Nanobody swaps against a peptidase C39 domain protein

The target was a peptidase C39 domain-containing protein from Chitinophaga.

Target sequence: MDMIQTSNPQSKKHPFPHCKQRGKTDDGPACLHILSTHFGKNFTPEYVRSLWATAESGSPLQDLGDAAGKIGFGTLGAKVSLADLLSLDLLPCIGYWDQRRFIVVYKIRGDKIYVSDPAAGLITLDKSDFLRGWTQDGEYGIMLYLDPSPPDF

Starting nanobody, numbered sequentially along the chain: QVQLVESGGGLVQAGGSLRLSCAASGRTSSILIVGWFRQAPGKEREIVGAIRWSSGKAYYADSVRGRVTISRDYAQNTVYLQMNSLKPEDTAVYYCAALRLGNGVIIIESDLYLYWGQGTQVTVSS

Predicted complex (target, then binder):
């Protein structure tokens, strides 16, 4: 499992992984690929997409959770605050953006939210803009946390 | 499926120390996080801190930072809350609670912690 450290000003920075989606419905596979790369896997994007081959017409969030489980992640889906994400060390995680697509949230520093977005690449959002897209009530958003620690990962 | 039992509460003088224990049993392999909470008379329950079950990495609320330490003994399925330099305002019922990994995606909407202990009273006298 690769760890990214940015605290040493003299070391070469290693940016958080990114995977561009190939279309409007490829955001889930792209997010899973991003996180699997972060945790040390070297899957091809095509392999990760293949994990959706048996997906039924169901919830996109459930399909993503099922795909993550197939490659050994433990999963936690929850509606949480930004404070919860930090206090429970749930970053990186997959955020459910505008209740229609997925992004990866990987760092929060002050008012800045760092995102690996399959549509837009590595971006930084102000907290207010992030909450506007991530939450319906301004406080709580849906996220999927993928745990690489289970014995089978 | 997970049972939690707190112990170690009691009466202690201001400036003293106290160590609380949270023993977990049942399906403990799925525990992701154990949190410590407290509820003082007339106040809402608040988080004190939390610990990642597998790594032992702990996180603390700003209100107690520097005065508490959370640790775990993975082999004994037990989490500890060490409280130092206790003040009368630390008087509360202390609870441990667990958040576990699930199979598939079940969205937990209102309370991340599904398993709670019974609570243990800590009273700090002046």
């Amino acid at each position: 499992m690769d760890m990214i450290q940015t605290s040493n000003p003299q070391s070469k920075k290693h940016p958080f992984p990114h995977c561009k989606q190939r279309g409007k419905t490829d955001d889930g596979p792209a997010c899973l690929h991003i996180l699997s790369t972060h945790f040390g896997k070297n899957f091809t994007p095509e392999y990760v997409r293949s994990l959706w081959a048996t997906a039924e017409s169901g919830s996109p969030l459930q399909d993503l959770g099922d795909a993550a489980g197939k490659i050994g992640f433990g999963t936690l889906g929850a509606k949480v605050s930004l404070a919860d994400l930090l206090s429970l060390d749930l970053l990186p995680c997959i955020g459910y953006w505008d209740q229609r697509r997925f992004i990866v949230v990987y760092k929060i520093r002050g008012d800045k939210i760092y995102v690996s977005d399959p549509a837009a690449g590595l971006i930084t959002l102000d907290k207010s803009d992030f909450l506007r897209g991530w939450t319906q009530d301004g406080e709580y958003g849906i996220m999927l946390y993928l745990d690489p620690s289970p014995p089978d990962f | 499926q997970v049972q939690l039992v707190e112990s170690g509460g009691g009466l202690v003088q201001a400036g003293g120390s106290l160590r609380l224990s949270c023993a977990a049993s049942g399906r403990t392999s799925s525990i992701l996080i154990v949190g410590w909470f407290r509820q003082a008379p007339g106040k809402e329950r608040e988080i004190v801190g939390a610990i990642r079950w597998s790594s032992g990495k702990a996180y603390y609320a700003d209100s107690v930072r520097g005065r508490v330490t959370i640790s775990r003994d993975y082999a004994q399925n037990t989490v500890y809350l060490q409280m130092n330099s206790l003040k009368p305002e630390d008087t509360a019922v202390y609870y441990c609670a667990a958040l576990r990994l699930g199979n598939g995606v079940i969205i937990i909407e209102s309370d991340l912690y599904l398993y709670w202990g019974q609570g243990t009273q800590v009273t700090v006298s002046s």

Nothing was measured in the lab: all structures were predicted, and each effect was judged by the model's score for the interface.

Design 1. The first design made the nanobody swaps L32R/R52N. L32, in CDR1, had rested against target Y145, while R52, in CDR2, had formed a salt bridge with target D89 and hydrogen bonds to its backbone and to Y145. Predicted affinity fell sharply. The model could not place the nanobody reliably, perhaps because asparagine lacks arginine's reach and charge, though L32R may also have contributed.

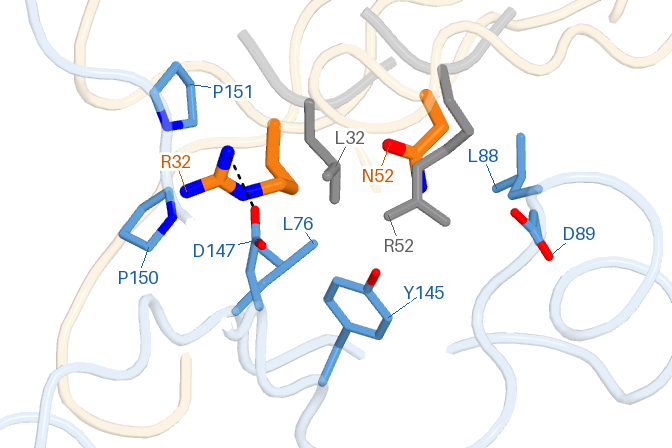
L32R/R52N near target D89, Y145 and D147, with old side chains in gray, new ones in orange and target residues in blue. Only one of the repeated predictions is pictured each time, with dashes for its possible hydrogen bonds; the text goes by what most predictions agree on, which may be fewer bonds.

Design 2. L99G/G102R/Y113D changed CDR3, where L99 had leaned on target L76, G102 had hydrogen-bonded through its backbone to target T75, and Y113 had grazed target L88. The calculation disfavored it. No dependable complex emerged, but losing nonpolar surface or crowding the backbone pairing could have been responsible.

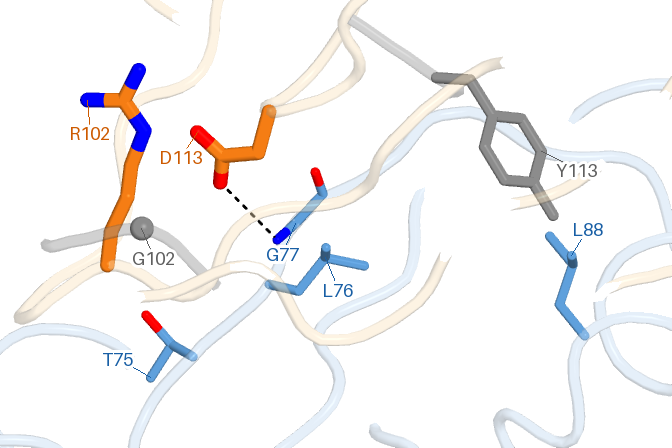
G102R/Y113D with target T75, L76, G77 and L88.

Design 3. I33F/R52N/G104T altered I33's contact with target L88, R52's bonds to target D89 and Y145, and G104, whose backbone had bonded to target T75. It was far inferior by the score. Placement was again uncertain. Sharing R52N with design 1 cast suspicion on that swap without isolating it.

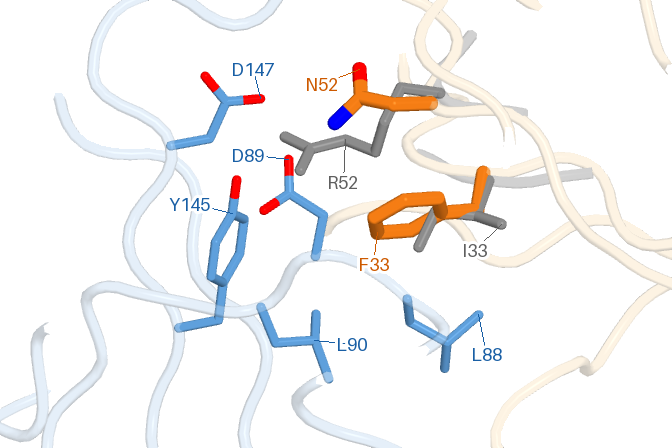
R52N and I33F with target L88, D89 and Y145.

Design 4. In V105M/Y113F, the valine had nestled among target L61, Q62, G65 and L144, and the tyrosine had just reached target L88. Predicted affinity rose, making this the running best. M105 made a backbone hydrogen bond to target T75, and the nanobody's I106 now occupied the valine's former patch, while F113 still only brushed L88. The loop may have found a better fit, but neither swap was tested alone.

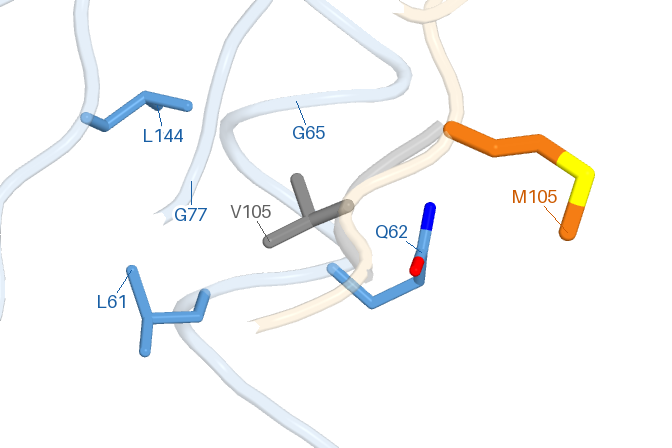
V105M with target L61, Q62, G65 and L144.

Design 5. M105V/I106P/E109R came next. M105 had bonded to target T75, I106 had covered target L61, Q62, G65 and L144, and E109 had skimmed target G77 to K79. These swaps were expected to reduce affinity. R109 paired backbones with target K79, but V105 lacked the T75 bond and P106 lost L61. Proline's short, rigid ring may have filled the patch less well.

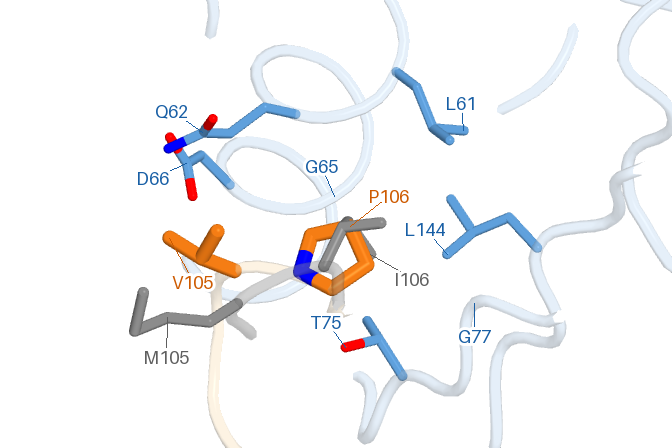
I106P and M105V with target L61, Q62, G65, T75 and L144.

Design 6. S54A/L101E/G102L replaced a serine lying loosely by target S149, a leucine against target G74, T75 and D147, and the glycine paired with T75. The calculation strongly disfavored the combination. E101 bonded to T75's backbone but left D147, and L102 lost the pairing. Repulsion between two carboxylates, or too little room for a side chain at 102, could explain this.

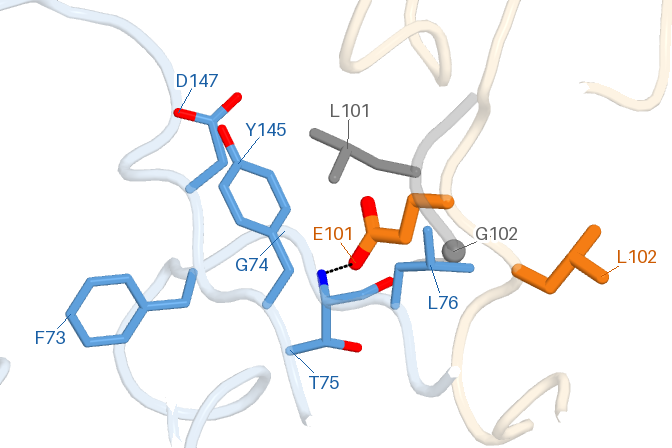
L101E/G102L with target G74, T75 and D147.

Design 7. Before A50G/Y59F/L112K, A50 had grazed target L88, Y59 had rested on target S87, and L112 had met target V80. Predicted affinity fell. Yet F59 spread across S87 to D89, and K112 gained a salt bridge with target D84, while G50 lost contact. Holding a charge beside nonpolar V80 and L88 may have cost more than the bridge returned.

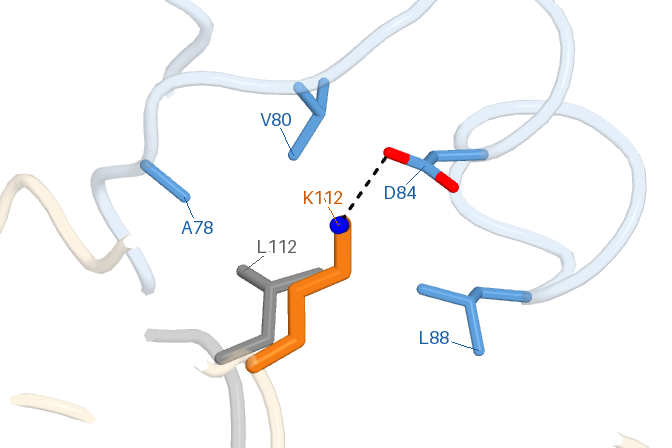
L112K with target V80, D84 and L88.

Design 8. L99I/M105V/E109R revisited L99 on target L76, M105 at target T75, and E109 near target K79. It was superior by the score and became the running best. I99 kept L76, V105 made only light contact, and R109 paired backbones with K79. The nanobody's G104 gained a bond to target Q62, and its I108 added contacts with target K79 and I142, suggesting a better-seated loop. Design 5 had shared M105V/E109R, so the difference lay in gaining I99, keeping I106, or both.

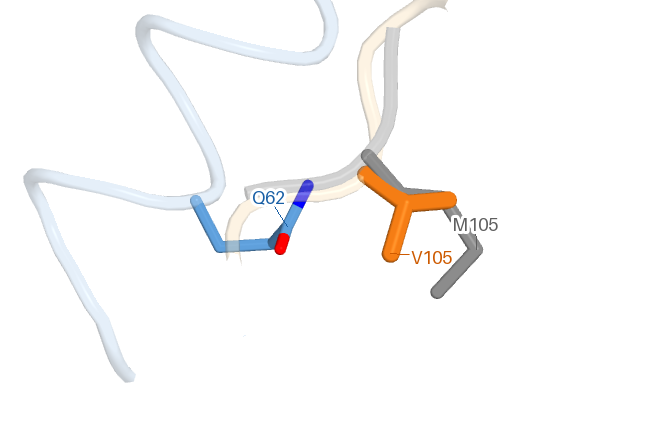
M105V beside target Q62.

Design 9. A50W/G104Y/L112F enlarged A50, near target L88; G104, bonded through its backbone to target Q62 and T75; and L112, against target L76, A78 and V80. A large drop in predicted affinity followed. All three aromatics found contacts, but Y104 lacked glycine's hydrogen bonds, and the nanobody's I106 lost target Q62 and G65. The added bulk probably displaced the loop.

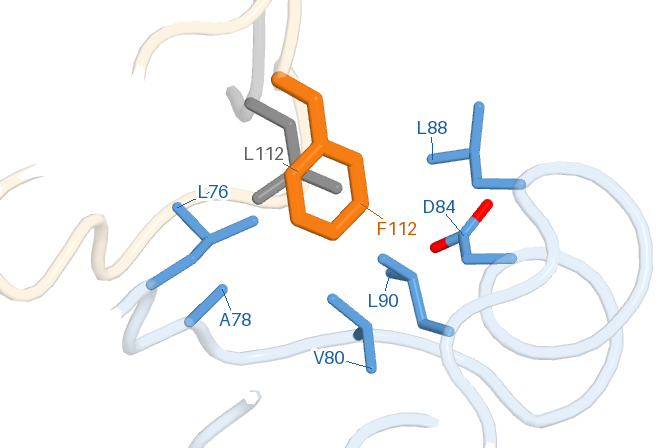
L112F with target L76, A78, V80, D84 and L88.

Design 10. R100F/I108S changed an arginine at the fringe of target L76 and an isoleucine seated against target G77, A78, K79 and I142. The pair was inferior by the score. F100 stayed peripheral, S108 merely brushed K79, and the nanobody shifted, losing its bonds to target Q62. Small, polar serine probably could not replace a hydrophobic anchor.

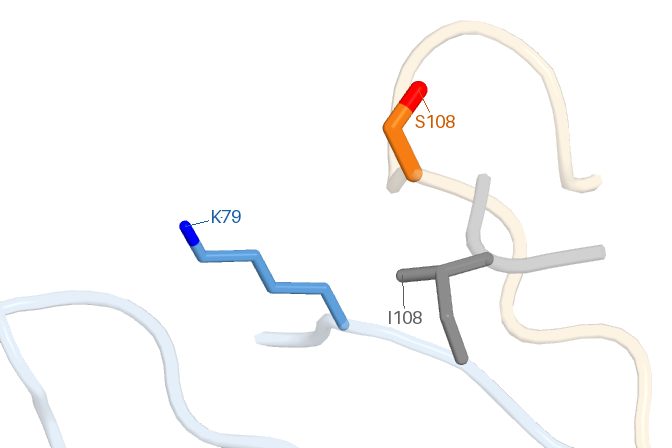
I108S near target K79, with the old binder laid onto the new pose.

Design 11. With L32H/N103S/I107F, the old leucine had contacted target Y145, the asparagine had skimmed target G69 and T75, and the isoleucine had grazed target G77. The swaps were expected to reduce affinity greatly. H32 hydrogen-bonded to target Y145 and D147, and the other two remained marginal, but the nanobody's I108 lost target K79 and I142. The new polar bonds may not have offset that loosening.

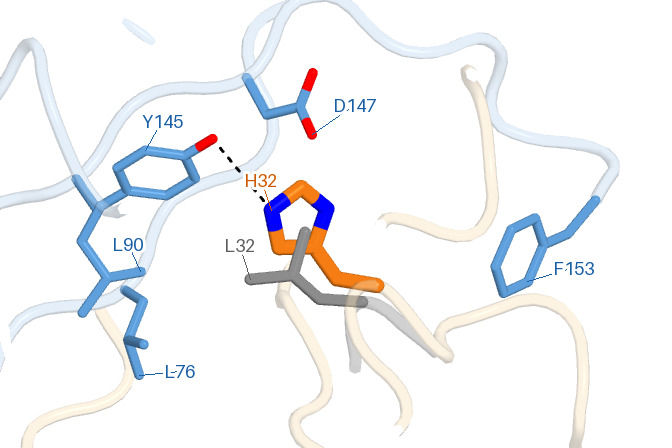
L32H with target Y145 and D147.

Design 12. R52P/Y59L/N103D replaced R52, hydrogen-bonded to target Y145 and the D89 backbone; Y59, also bonded to D89; and N103, lightly touching target G69 and T75. The calculation disfavored it heavily. P52 and D103 held no lasting contact, L59 touched D89 without bonding, and the nanobody moved. Neither proline nor leucine has a side-chain donor, which likely weakened the hold on D89.

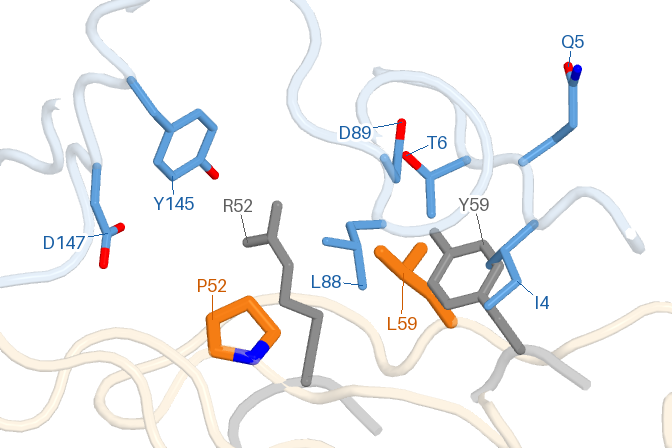
R52P/Y59L with target L88, D89 and Y145.

Design 13. L101P/I106N/I107V altered L101, against target G74, T75 and D147; I106, against target Q62, G65, T75 and L144; and I107, marginally at target G77. Predicted affinity fell steeply. P101 and V107 kept their predecessors' contacts, whereas N106 abandoned its patch. Asparagine probably suited that surface poorly, although proline could also have strained the loop.

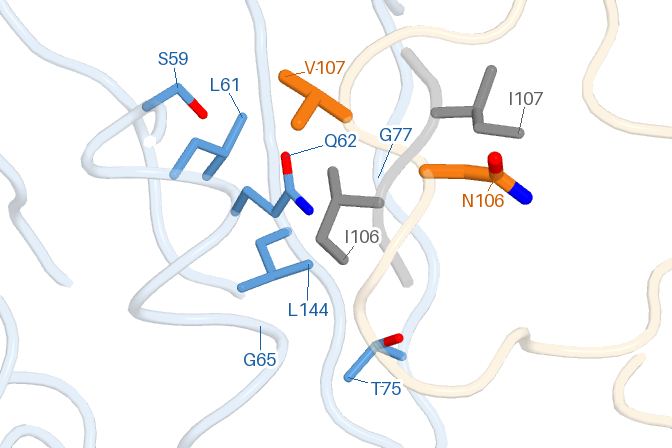
I106N/I107V with target Q62, G65, T75, G77 and L144.

Design 14. R52L/R109Y exchanged two arginines, the first bonded to target D89 and Y145, the second paired with target K79's backbone. The result was inferior by the score. Y109 kept that pairing and added target G77 and L76, while L52 only skimmed L88 and D89. Losing R52's polar bonds was the likelier cause.

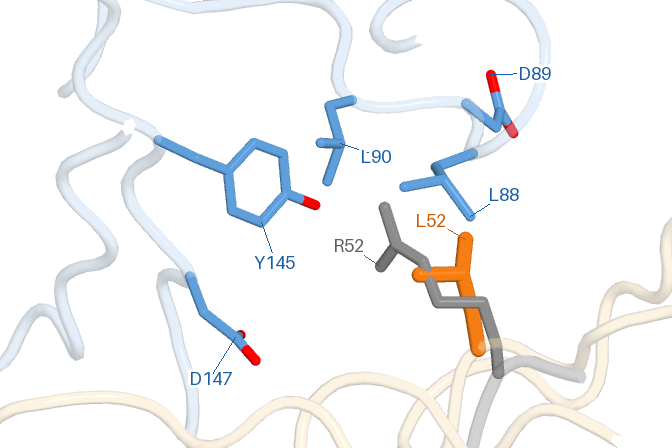
R52L with target L88, D89 and Y145.

Design 15. L32M/N103S returned to the leucine on target Y145 and the asparagine near target G69 and T75. It was strongly disfavored by the calculation. M32 kept Y145 and added target L76, and S103 still grazed T75. The nanobody's I106 lost its bond to target Q62 and I108 lost its contact with target K79, but these changes hardly explained so large an effect.

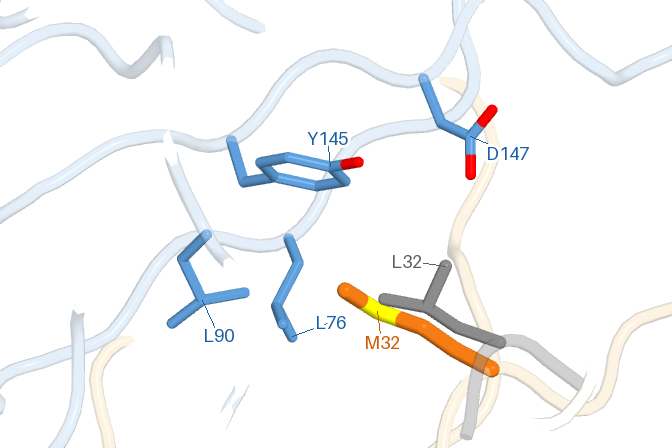
L32M with target L76 and Y145.

Design 16. In V34I/I107R/D111N, neither V34 nor D111 had held a lasting target contact, and I107 had only brushed target G77. The trio was expected to enhance affinity and became the running best. The new residues were just as peripheral, so contacts did not explain the gain. Added positive charge or better loop support may have helped.

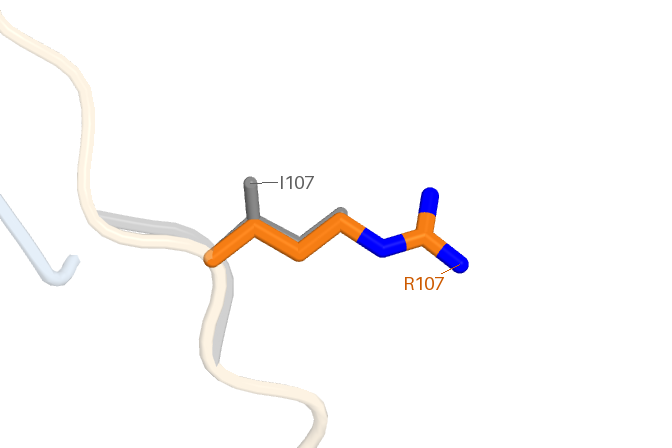
I107R, with no target residue close enough to be drawn.

Design 17. A58T/I106P/S110E involved A58, clear of the target; I106, bonded to target Q62 and seated by G65, T75 and L144; and S110, grazing target K79. Predicted affinity fell. T58 and E110 made no lasting contact, P106 lost T75 and the Q62 bond, and nanobody G102 and G104 each lost a hydrogen bond. Proline, which has no backbone NH, may have disturbed this network.

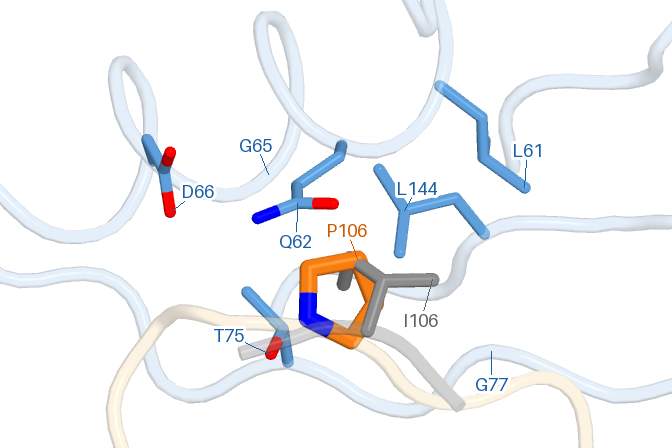
I106P with target Q62, G65, T75 and L144.

Design 18. I33A/I106P/S110E changed I33, on target L88, along with the same I106 on its patch and S110 by target K79. Predicted affinity was about unchanged, and the running best stayed. A33, P106 and E110 made only faint contacts, while nanobody L32 and R52 engaged target L90, with R52 giving up its hydrogen bonds to D89's backbone and Y145. That rearrangement may have compensated, so proline at 106 did not always bring a net penalty.

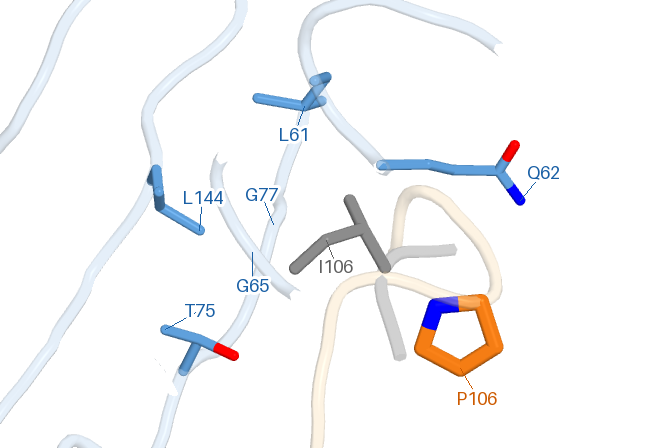
I106P with target L61, Q62, G65, T75 and L144.

Design 16 was the overall best, far superior to the start by the score and with a confidently predicted interface. It carried V34I/L99I/I107R/E109R/D111N/Y113F, position 105 having returned to valine.

Final sequence: QVQLVESGGGLVQAGGSLRLSCAASGRTSSILIIGWFRQAPGKEREIVGAIRWSSGKAYYADSVRGRVTISRDYAQNTVYLQMNSLKPEDTAVYYCAAIRLGNGVIRIRSNLFLYWGQGTQVTVSS

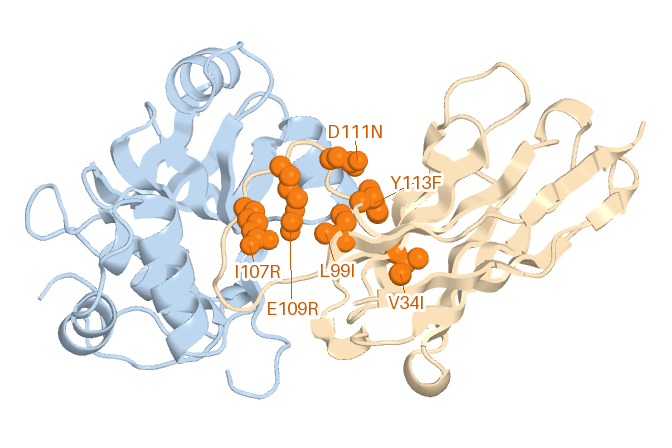
The whole final complex, with the target in pale blue, the nanobody in pale orange and side chains that differ from the start as orange spheres.

What did this target want? The predictions favored a CDR3 lying along the target strand from G74 to V80, with backbone hydrogen bonds from nanobody G102 and G104 to target T75 and from R109 to target K79. Aliphatic nanobody side chains flanked these bonds: I99 on L76, L101 by G74 and D147, I106 between the Q62/G65 helix and L144, I108 against L61, A78 and I142, and L112 on A78 and V80.

Beside this, the predictions favored a long, positive hydrogen-bond donor at nanobody position 52, where arginine bridged target D89 and D147 and bonded to Y145. Nanobody K57 added a salt bridge to D89, Y59 rested on S87, L32 met Y145, and I33 and F113 covered L88.

The calculation disfavored every design that replaced nanobody R52, L32 or N103, enlarged G102 or G104, put a polar residue at 106 or 108, or put lysine or phenylalanine at 112. Swaps always came in groups, so these are patterns rather than isolated effects. Extra contacts seldom made up for disturbing the existing backbone bonds and hydrophobic anchors.